# Residue replacements in a minibinder against ribose 5-phosphate isomerase B

The binder covers a surface of bacterial ribose 5-phosphate isomerase B formed by helices and their adjoining loops, where a nonpolar patch lies beside several positively charged side chains.

Target sequence: MIYLGADHGGFSFKEKIKEFLNELKIEYQDLGNLKFDPGDDFTEFALSVAKKVAETGGKGILFCTNGFGMCIVANKIKGIRAVVPTTKKTAQQSREHLDANVLCLGEHVVSFREARKIIKIWLETEFFNKERYTRRLKKIEEIEK

Starting binder, 63 residues: QPQDEHSPNYIQRPTGGSIKERFAEYRRRLARRLEEARRRGNKRDAALLEELLDELDDDEDQQ

In silico complex, binder last:
Amino acid sequence: MIYLGADHGGFSFKEKIKEFLNELKIEYQDLGNLKFDPGDDFTEFALSVAKKVAETGGKGILFCTNGFGMCIVANKIKGIRAVVPTTKKTAQQSREHLDANVLCLGEHVVSFREARKIIKIWLETEFFNKERYTRRLKKIEEIEK
Amino acid sequence: QPQDEHSPNYIQRPTGGSIKERFAEYRRRLARRLEEARRRGNKRDAALLEELLDELDDDEDQQ
């Protein structure tokens, strides 16, 4: 399951990505905001998505102005590995090397076309599941204890 | 022997494989829509569909 979240700074991207996922027939749950609200705070939506991902083992995609605040908040939740890639290569590596489970995108950082390409490779890419990478992920998990 | 439940071939399409299949089906639907648009002479739709197909193929990540 894919969980989506956005504040006002990423609302347009989230709604456009929902249309894209609908065309792909990929299931998702939109955890808000469901309406454009220029007074909302990114923290609420990052938290909602991160909690769902941690509970279910799914993936999350968060949208805001630059992606950084969403990423910081999501990474406060135990078990979340949130990333803010700006290229296909860094998106792919976040999956291959880190088993990243939350993708953060900035509407003012990447174009919508670039966001589609990043989402595609990020969703398609599997974790390498090699000893070097699993060992490092365990060290990250130990930090969360 | 215990091959079926642990066979690499049986699970060769985990979560990423399912997503890849969704993108492949989407590409096939776009190709059918493009063929239809060309048959109807709808040049505007054909150009848009060509751009979407080029986007899917541009990065070679599907190969």

The nonpolar patch comprises target F20, L24, I26 and L123, flanked by E23, E124 and E126, and is covered by the binder's first helix. The second helix faces target K88, R113, R116, K117 and K120.

All structures are computed, and every effect on binding is a judgement from a model's assessment of the interface, not a measurement. Each design is built from and compared with the baseline, the best design up to that point.

## 1. Positions 23 and 26

Replacing F with R at position 23 and Y with F at position 26 is expected to reduce affinity sharply. In the baseline's first helix, F23 rests against target F20, L24, K120 and E124, and Y26 against target F20, E23 and L24. The variant cannot be placed reliably. A charge on the nonpolar patch is a plausible cause, although the lost tyrosine hydroxyl may also matter.

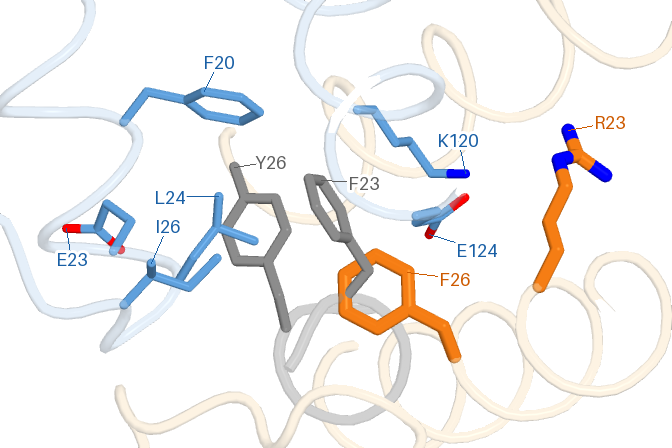
F to R at 23 and Y to F at 26, overlaid on the baseline pose near target F20, L24 and E124, with old side chains gray, new ones orange and target residues blue. Throughout, dashed lines are the polar contacts of just the one model drawn; the description keeps to bonds found in a majority of the models.

## 2. Positions 19 and 29

With I to L at position 19 and R to Q at position 29, the design ranks far lower. Binder I19 contacts target I26, L123 and E124, while R29 hydrogen-bonds to the backbone of target E23. No dependable pose remains. Leucine branches differently and glutamine is shorter and uncharged, so either could disturb the first helix's fit.

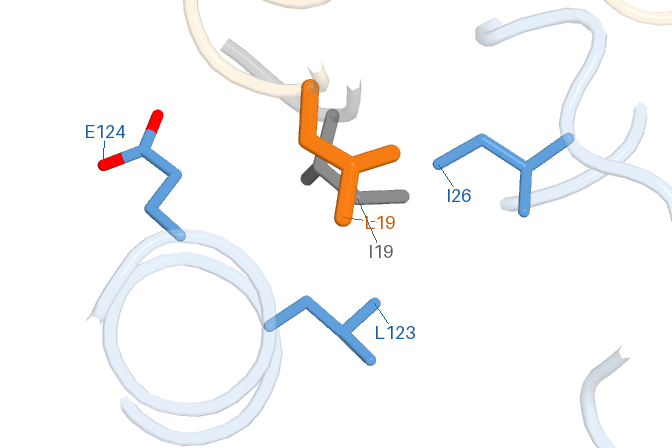
I to L at 19, with target I26, L123 and E124.

## 3. Positions 23, 55 and 59

This design combines F to L at position 23, E to D at position 55 and D to E at position 59, and is predicted to bind much more weakly. Its placement is uncertain. Leucine offers the nonpolar patch less surface than F23 does. The acidic replacements keep their charge but alter their reach, which may strain the salt bridges from binder E55 to target R113 and R116 and from binder D59 to target K88.

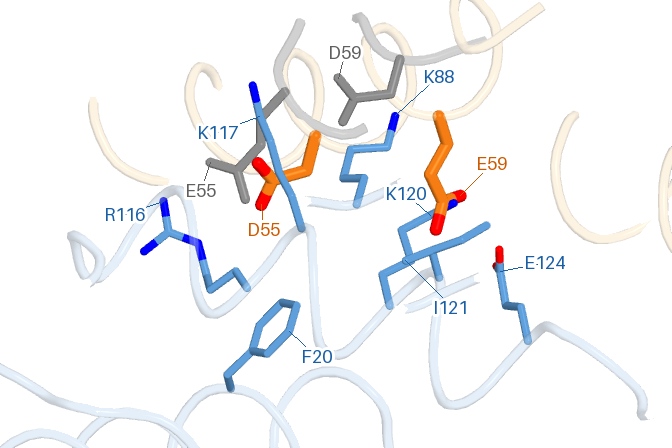
E to D at 55 and D to E at 59, overlaid on the baseline pose near target K88, R116 and K117.

## 4. Position 23

After F to T at position 23 alone, the modelled interaction gets far weaker. The model no longer settles on a binding arrangement. Small, polar threonine probably cannot fill the space between target F20, L24, K120 and E124. Together with the arginine and leucine designs, this suggests a need for a large aromatic side chain.

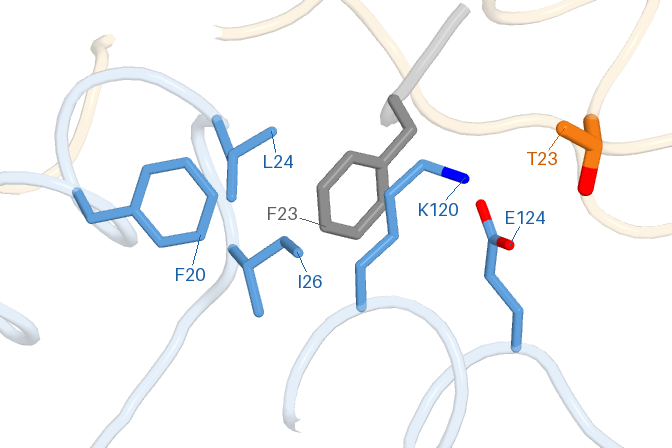
F to T at 23, overlaid on the baseline pose near target F20, L24, K120 and E124.

## 5. Position 61

The replacement D to S at position 61 leaves predicted affinity essentially unchanged. Neither residue makes a persistent target contact from the binder's terminal loop, which probably explains the indifference. The starting design remains the baseline.

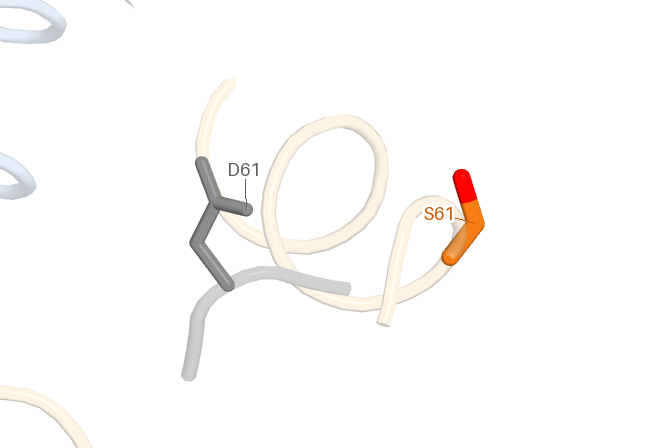
D to S at 61, with the old binder overlaid on the new pose and no target residue near enough to draw.

## 6. Positions 26 and 55

Pairing Y to F at position 26 with E to A at position 55 gives a design that ranks lower. Its pose is unreliable. Phenylalanine keeps the ring that lies against target F20, E23 and L24 but lacks the hydroxyl. Alanine gives up both the salt bridges to target R113 and R116 and most of the side chain available for packing. The two effects cannot be separated.

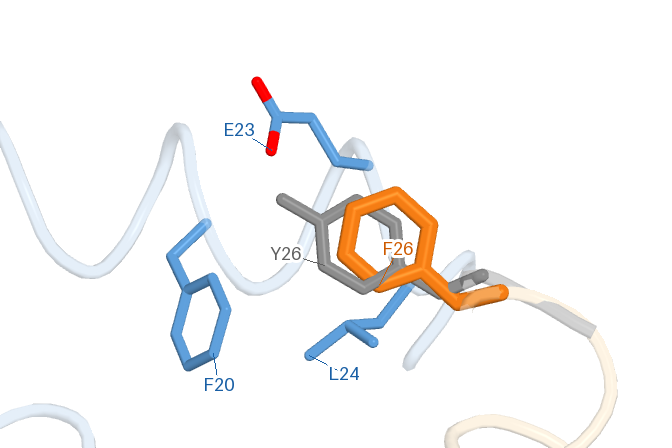
Y to F at 26, with target F20, E23 and L24.

## 7. Positions 14, 19 and 62

Together, P to R at position 14, I to D at position 19 and Q to Y at position 62 are expected to reduce affinity greatly. No convincing complex emerges. In the baseline, P14 touches target E126 and Q62 has no lasting contact. The aspartate is a likely liability, since it would bring a charge against target I26 and L123, next to the acidic E124, but it is not tested alone.

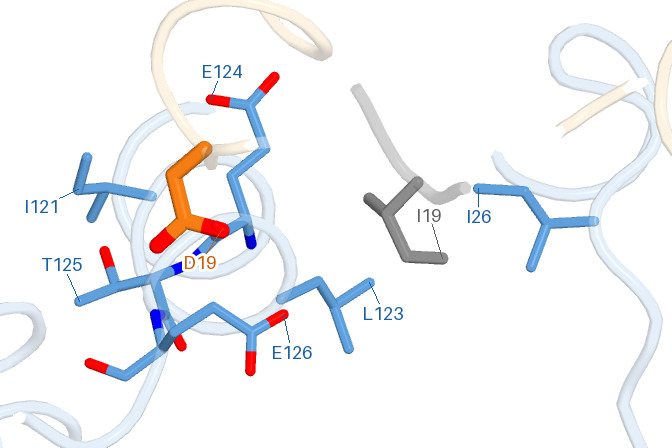
I to D at 19, overlaid on the baseline pose near target I26, L123 and E124.

## 8. Positions 26 and 59

The design carrying Y to V at position 26 and D to W at position 59 ranks far lower. Its position on the target is unresolved. Valine probably cannot span target F20, E23 and L24 as the tyrosine does, while bulky tryptophan cannot preserve the salt bridge to target K88.

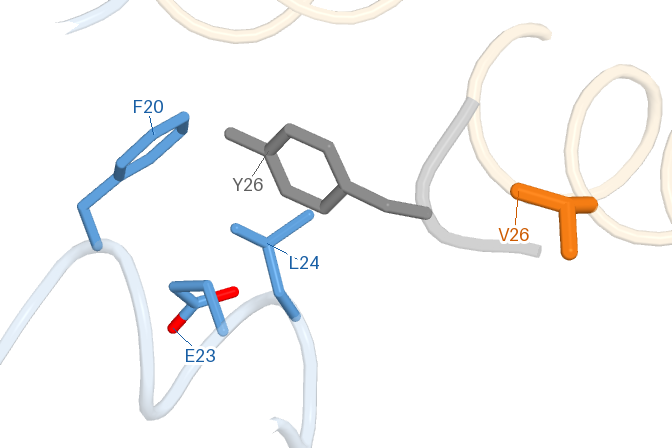
Y to V at 26, overlaid on the baseline pose near target F20, E23 and L24.

## 9. Position 16

With G to V at position 16, the design is predicted to bind more tightly. The glycine, in the first helix, forms a backbone hydrogen bond to target E126; valine instead packs against target E124 and E126. The pose shifts, and binder Q12 gains a backbone-to-backbone hydrogen bond with target M1. Valine probably covers the glutamates' nonpolar stems, although the repositioning may also contribute. This design becomes the baseline.

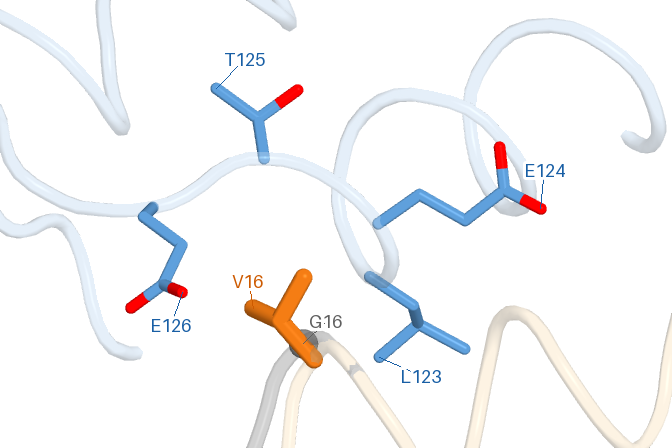
G to V at 16, with target E124 and E126.

## 10. Positions 9 and 13

Introducing N to Q at position 9 and R to T at position 13 leaves the ranking about level. Both lie in the binder's leading loop. Position 9 loses a faint contact with target K25, and T13 grazes target M1, T56, G57 and G58, where R13 grazes only M1. Binder P14 now packs against target M1, but binder R29 nears the like-charged target K25. These small changes may offset one another, and neither replacement is kept.

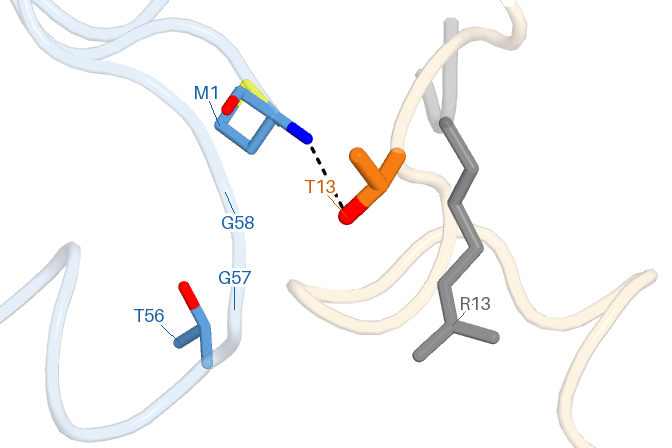
R to T at 13, with target M1, T56, G57 and G58.

## 11. Positions 11 and 26

The modelled interaction gets much weaker with I to E at position 11 and Y to V at position 26. In the baseline, I11 packs against target I26, and its backbone hydrogen-bonds to those of target K25 and E27. The variant has no trustworthy pose. Glutamate could be repelled by target E27, and valine again removes the ring beside target L24.

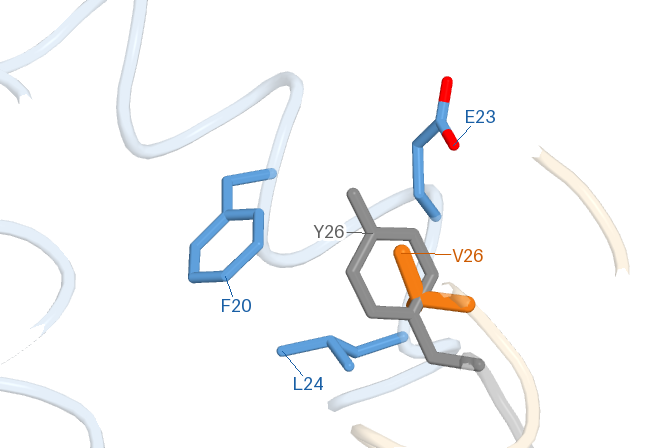
Y to V at 26, with target F20, E23 and L24.

## 12. Positions 55 and 61

The replacements E to L at position 55 and D to R at position 61 are expected to enhance affinity. Leucine gives up the salt bridges to target R113 and R116 and the contact with K117, but still packs against both arginines. Their long side chains offer nonpolar surface, which leucine may suit, and leucine also favors helices. R61, like D61, makes no persistent contact, though its contribution cannot be excluded. Both enter the baseline.

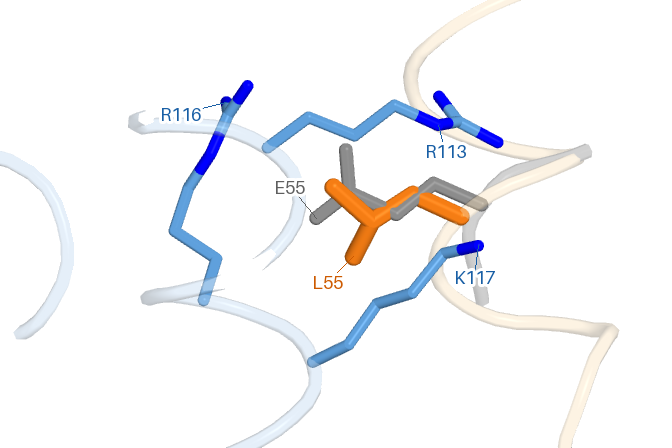
E to L at 55, with target R113, R116 and K117.

## 13. Positions 11, 58 and 59

Combining I to K at position 11, D to E at position 58 and D to A at position 59 yields a design that ranks higher. Position 11 loses what is by now only a marginal contact with target E27. Whereas D58 forms salt bridges with target K88 and K117, the longer E58 pairs with R113 and K117 and makes a backbone hydrogen bond to K88. Position 59 trades its salt bridge with target K88 for packing against K117 and K120 and a backbone hydrogen bond to K120.

Elsewhere, binder F23 reaches target I26 and binder E60 pairs with target K120. Binder R13 loses a hydrogen bond to the target T56 backbone, and binder D54 its salt bridge with target R113. The second helix may sit better overall, but no single replacement can be credited. All three are carried forward.

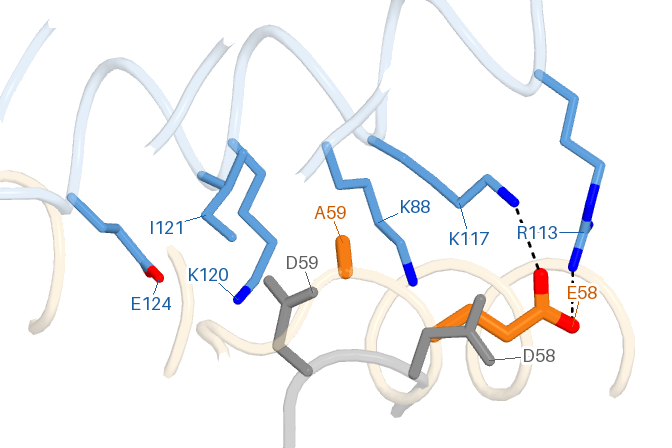
D to E at 58 and D to A at 59, with target K88, R113, K117 and K120.

## 14. Positions 22 and 26

With R to A at position 22 and Y to E at position 26, predicted binding is far weaker. The baseline's R22 packs against target K25 and I26 and hydrogen-bonds to the K25 backbone, while Y26 lies on target E23 and L24. The variant's binding mode is undetermined. Alanine lacks the arginine's reach, and glutamate would put a negative charge beside target E23.

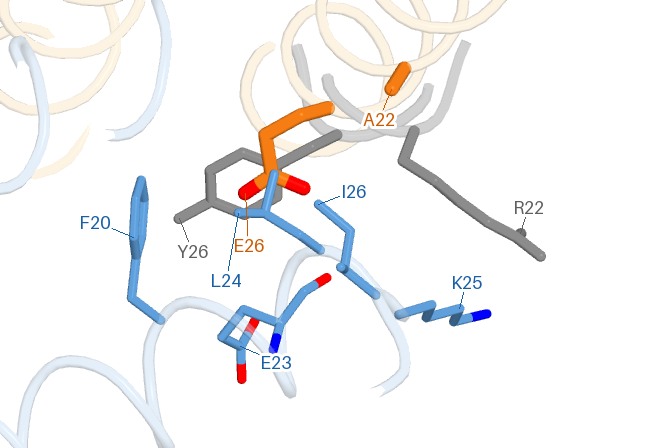
R to A at 22 and Y to E at 26, overlaid on the baseline pose near target E23, L24, K25 and I26.

## 15. Positions 51 and 55

Making E to M at position 51 and L to I at position 55 is expected to reduce affinity. Methionine only brushes target R113, with which E51 forms a salt bridge, and binder D54 takes up that pairing. Isoleucine retains contact with target R113 and R116 but loses K117, which L55 reaches in the current baseline. Either the lost charge or a poorer fit of the beta-branched residue could be responsible.

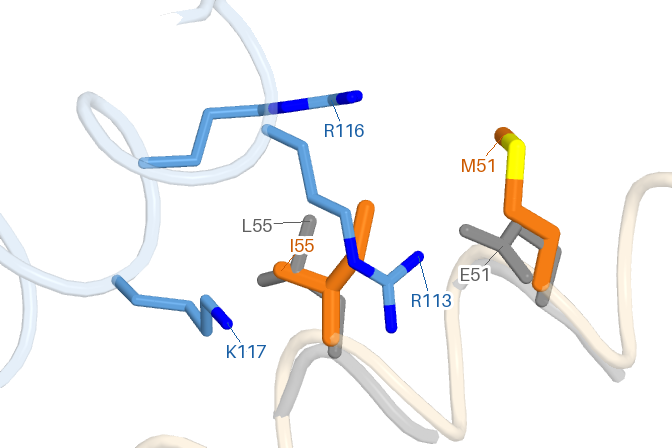
E to M at 51 and L to I at 55, with target R113, R116 and K117.

## 16. Positions 54 and 60

For D to S at position 54 with E to D at position 60, the modelled interaction gets stronger. Serine, like the aspartate before it, makes only glancing contact with target R113. D60 keeps the salt bridge to target K120 while approaching the like-charged target E124. These contacts do not explain the gain. Both replacements join the baseline.

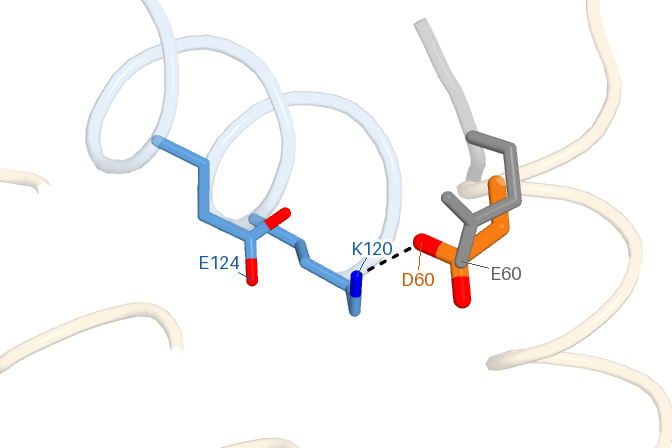
E to D at 60, with target K120 and E124.

## 17. Positions 55 and 61

A design with L to G at position 55 and R to K at position 61 ranks far lower. Leucine's packing against target R113, R116 and K117 dwindles to slight contact with R113 and K117, while K61 preserves the backbone hydrogen bond that R61 now makes to target K88. Binder Y26 gains contact with target F20 and binder E51 a backbone hydrogen bond to target R113, but binder F23 loses target I26. Glycine is the likelier cause, since it removes a side chain and tends to destabilize helices, although it is not isolated.

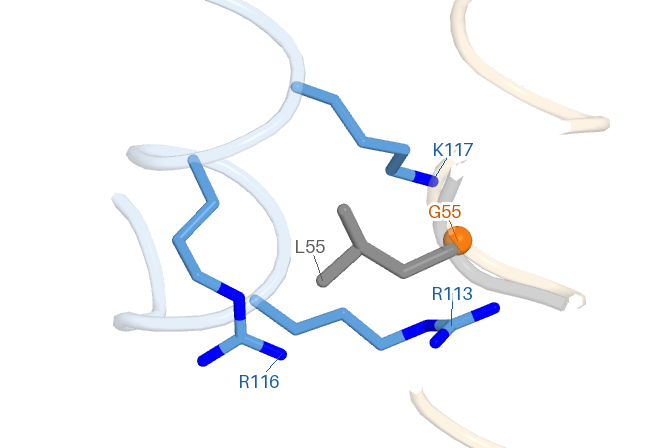
L to G at 55, with target R113, R116 and K117.

## The final design and what the target favors

Design 16 is the best overall. It ranks far higher than the starting binder, and its interface is predicted with confidence. It differs from the start at K11, V16, S54, L55, E58, A59, D60 and R61.

Final binder sequence: QPQDEHSPNYKQRPTVGSIKERFAEYRRRLARRLEEARRRGNKRDAALLEELLSLLDEADRQQ

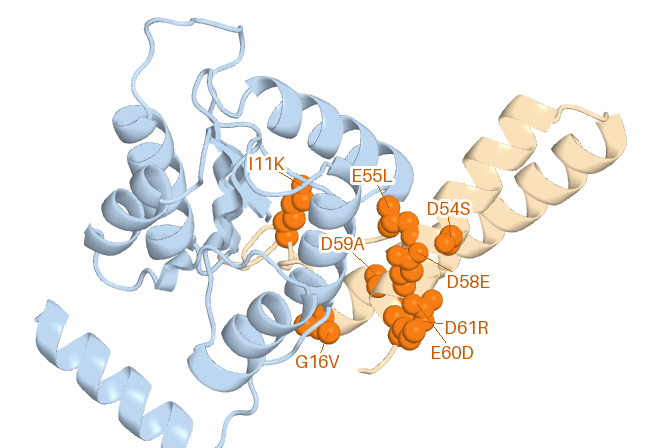
The final complex, with the target pale blue, the binder pale orange and side chains that differ from the start as orange spheres.

On the first helix, the predictions favor a large aromatic residue at binder position 23, over target F20, L24 and I26, and a small nonpolar one, valine, at 16, against target E124 and E126. They also favor keeping binder I19 against target I26 and L123, Y26 against target E23 and L24, and R22 and R29 within reach of the target backbone. These four are only replaced alongside other residues, so their individual importance is less certain.

On the second helix, the predictions favor a mixture of packing and charge. Binder L55, L56 and A59 lie against the target's arginine and lysine side chains, while acidic residues at 51, 58 and 60 pair with target R113, K117 and K120. The replacements tested at loop positions 9 and 13 make little difference.

The predictions disfavor smaller or charged side chains at binder positions 23 and 26, an acid at 19, and glycine or alanine at 55, though most of that evidence comes from combined replacements.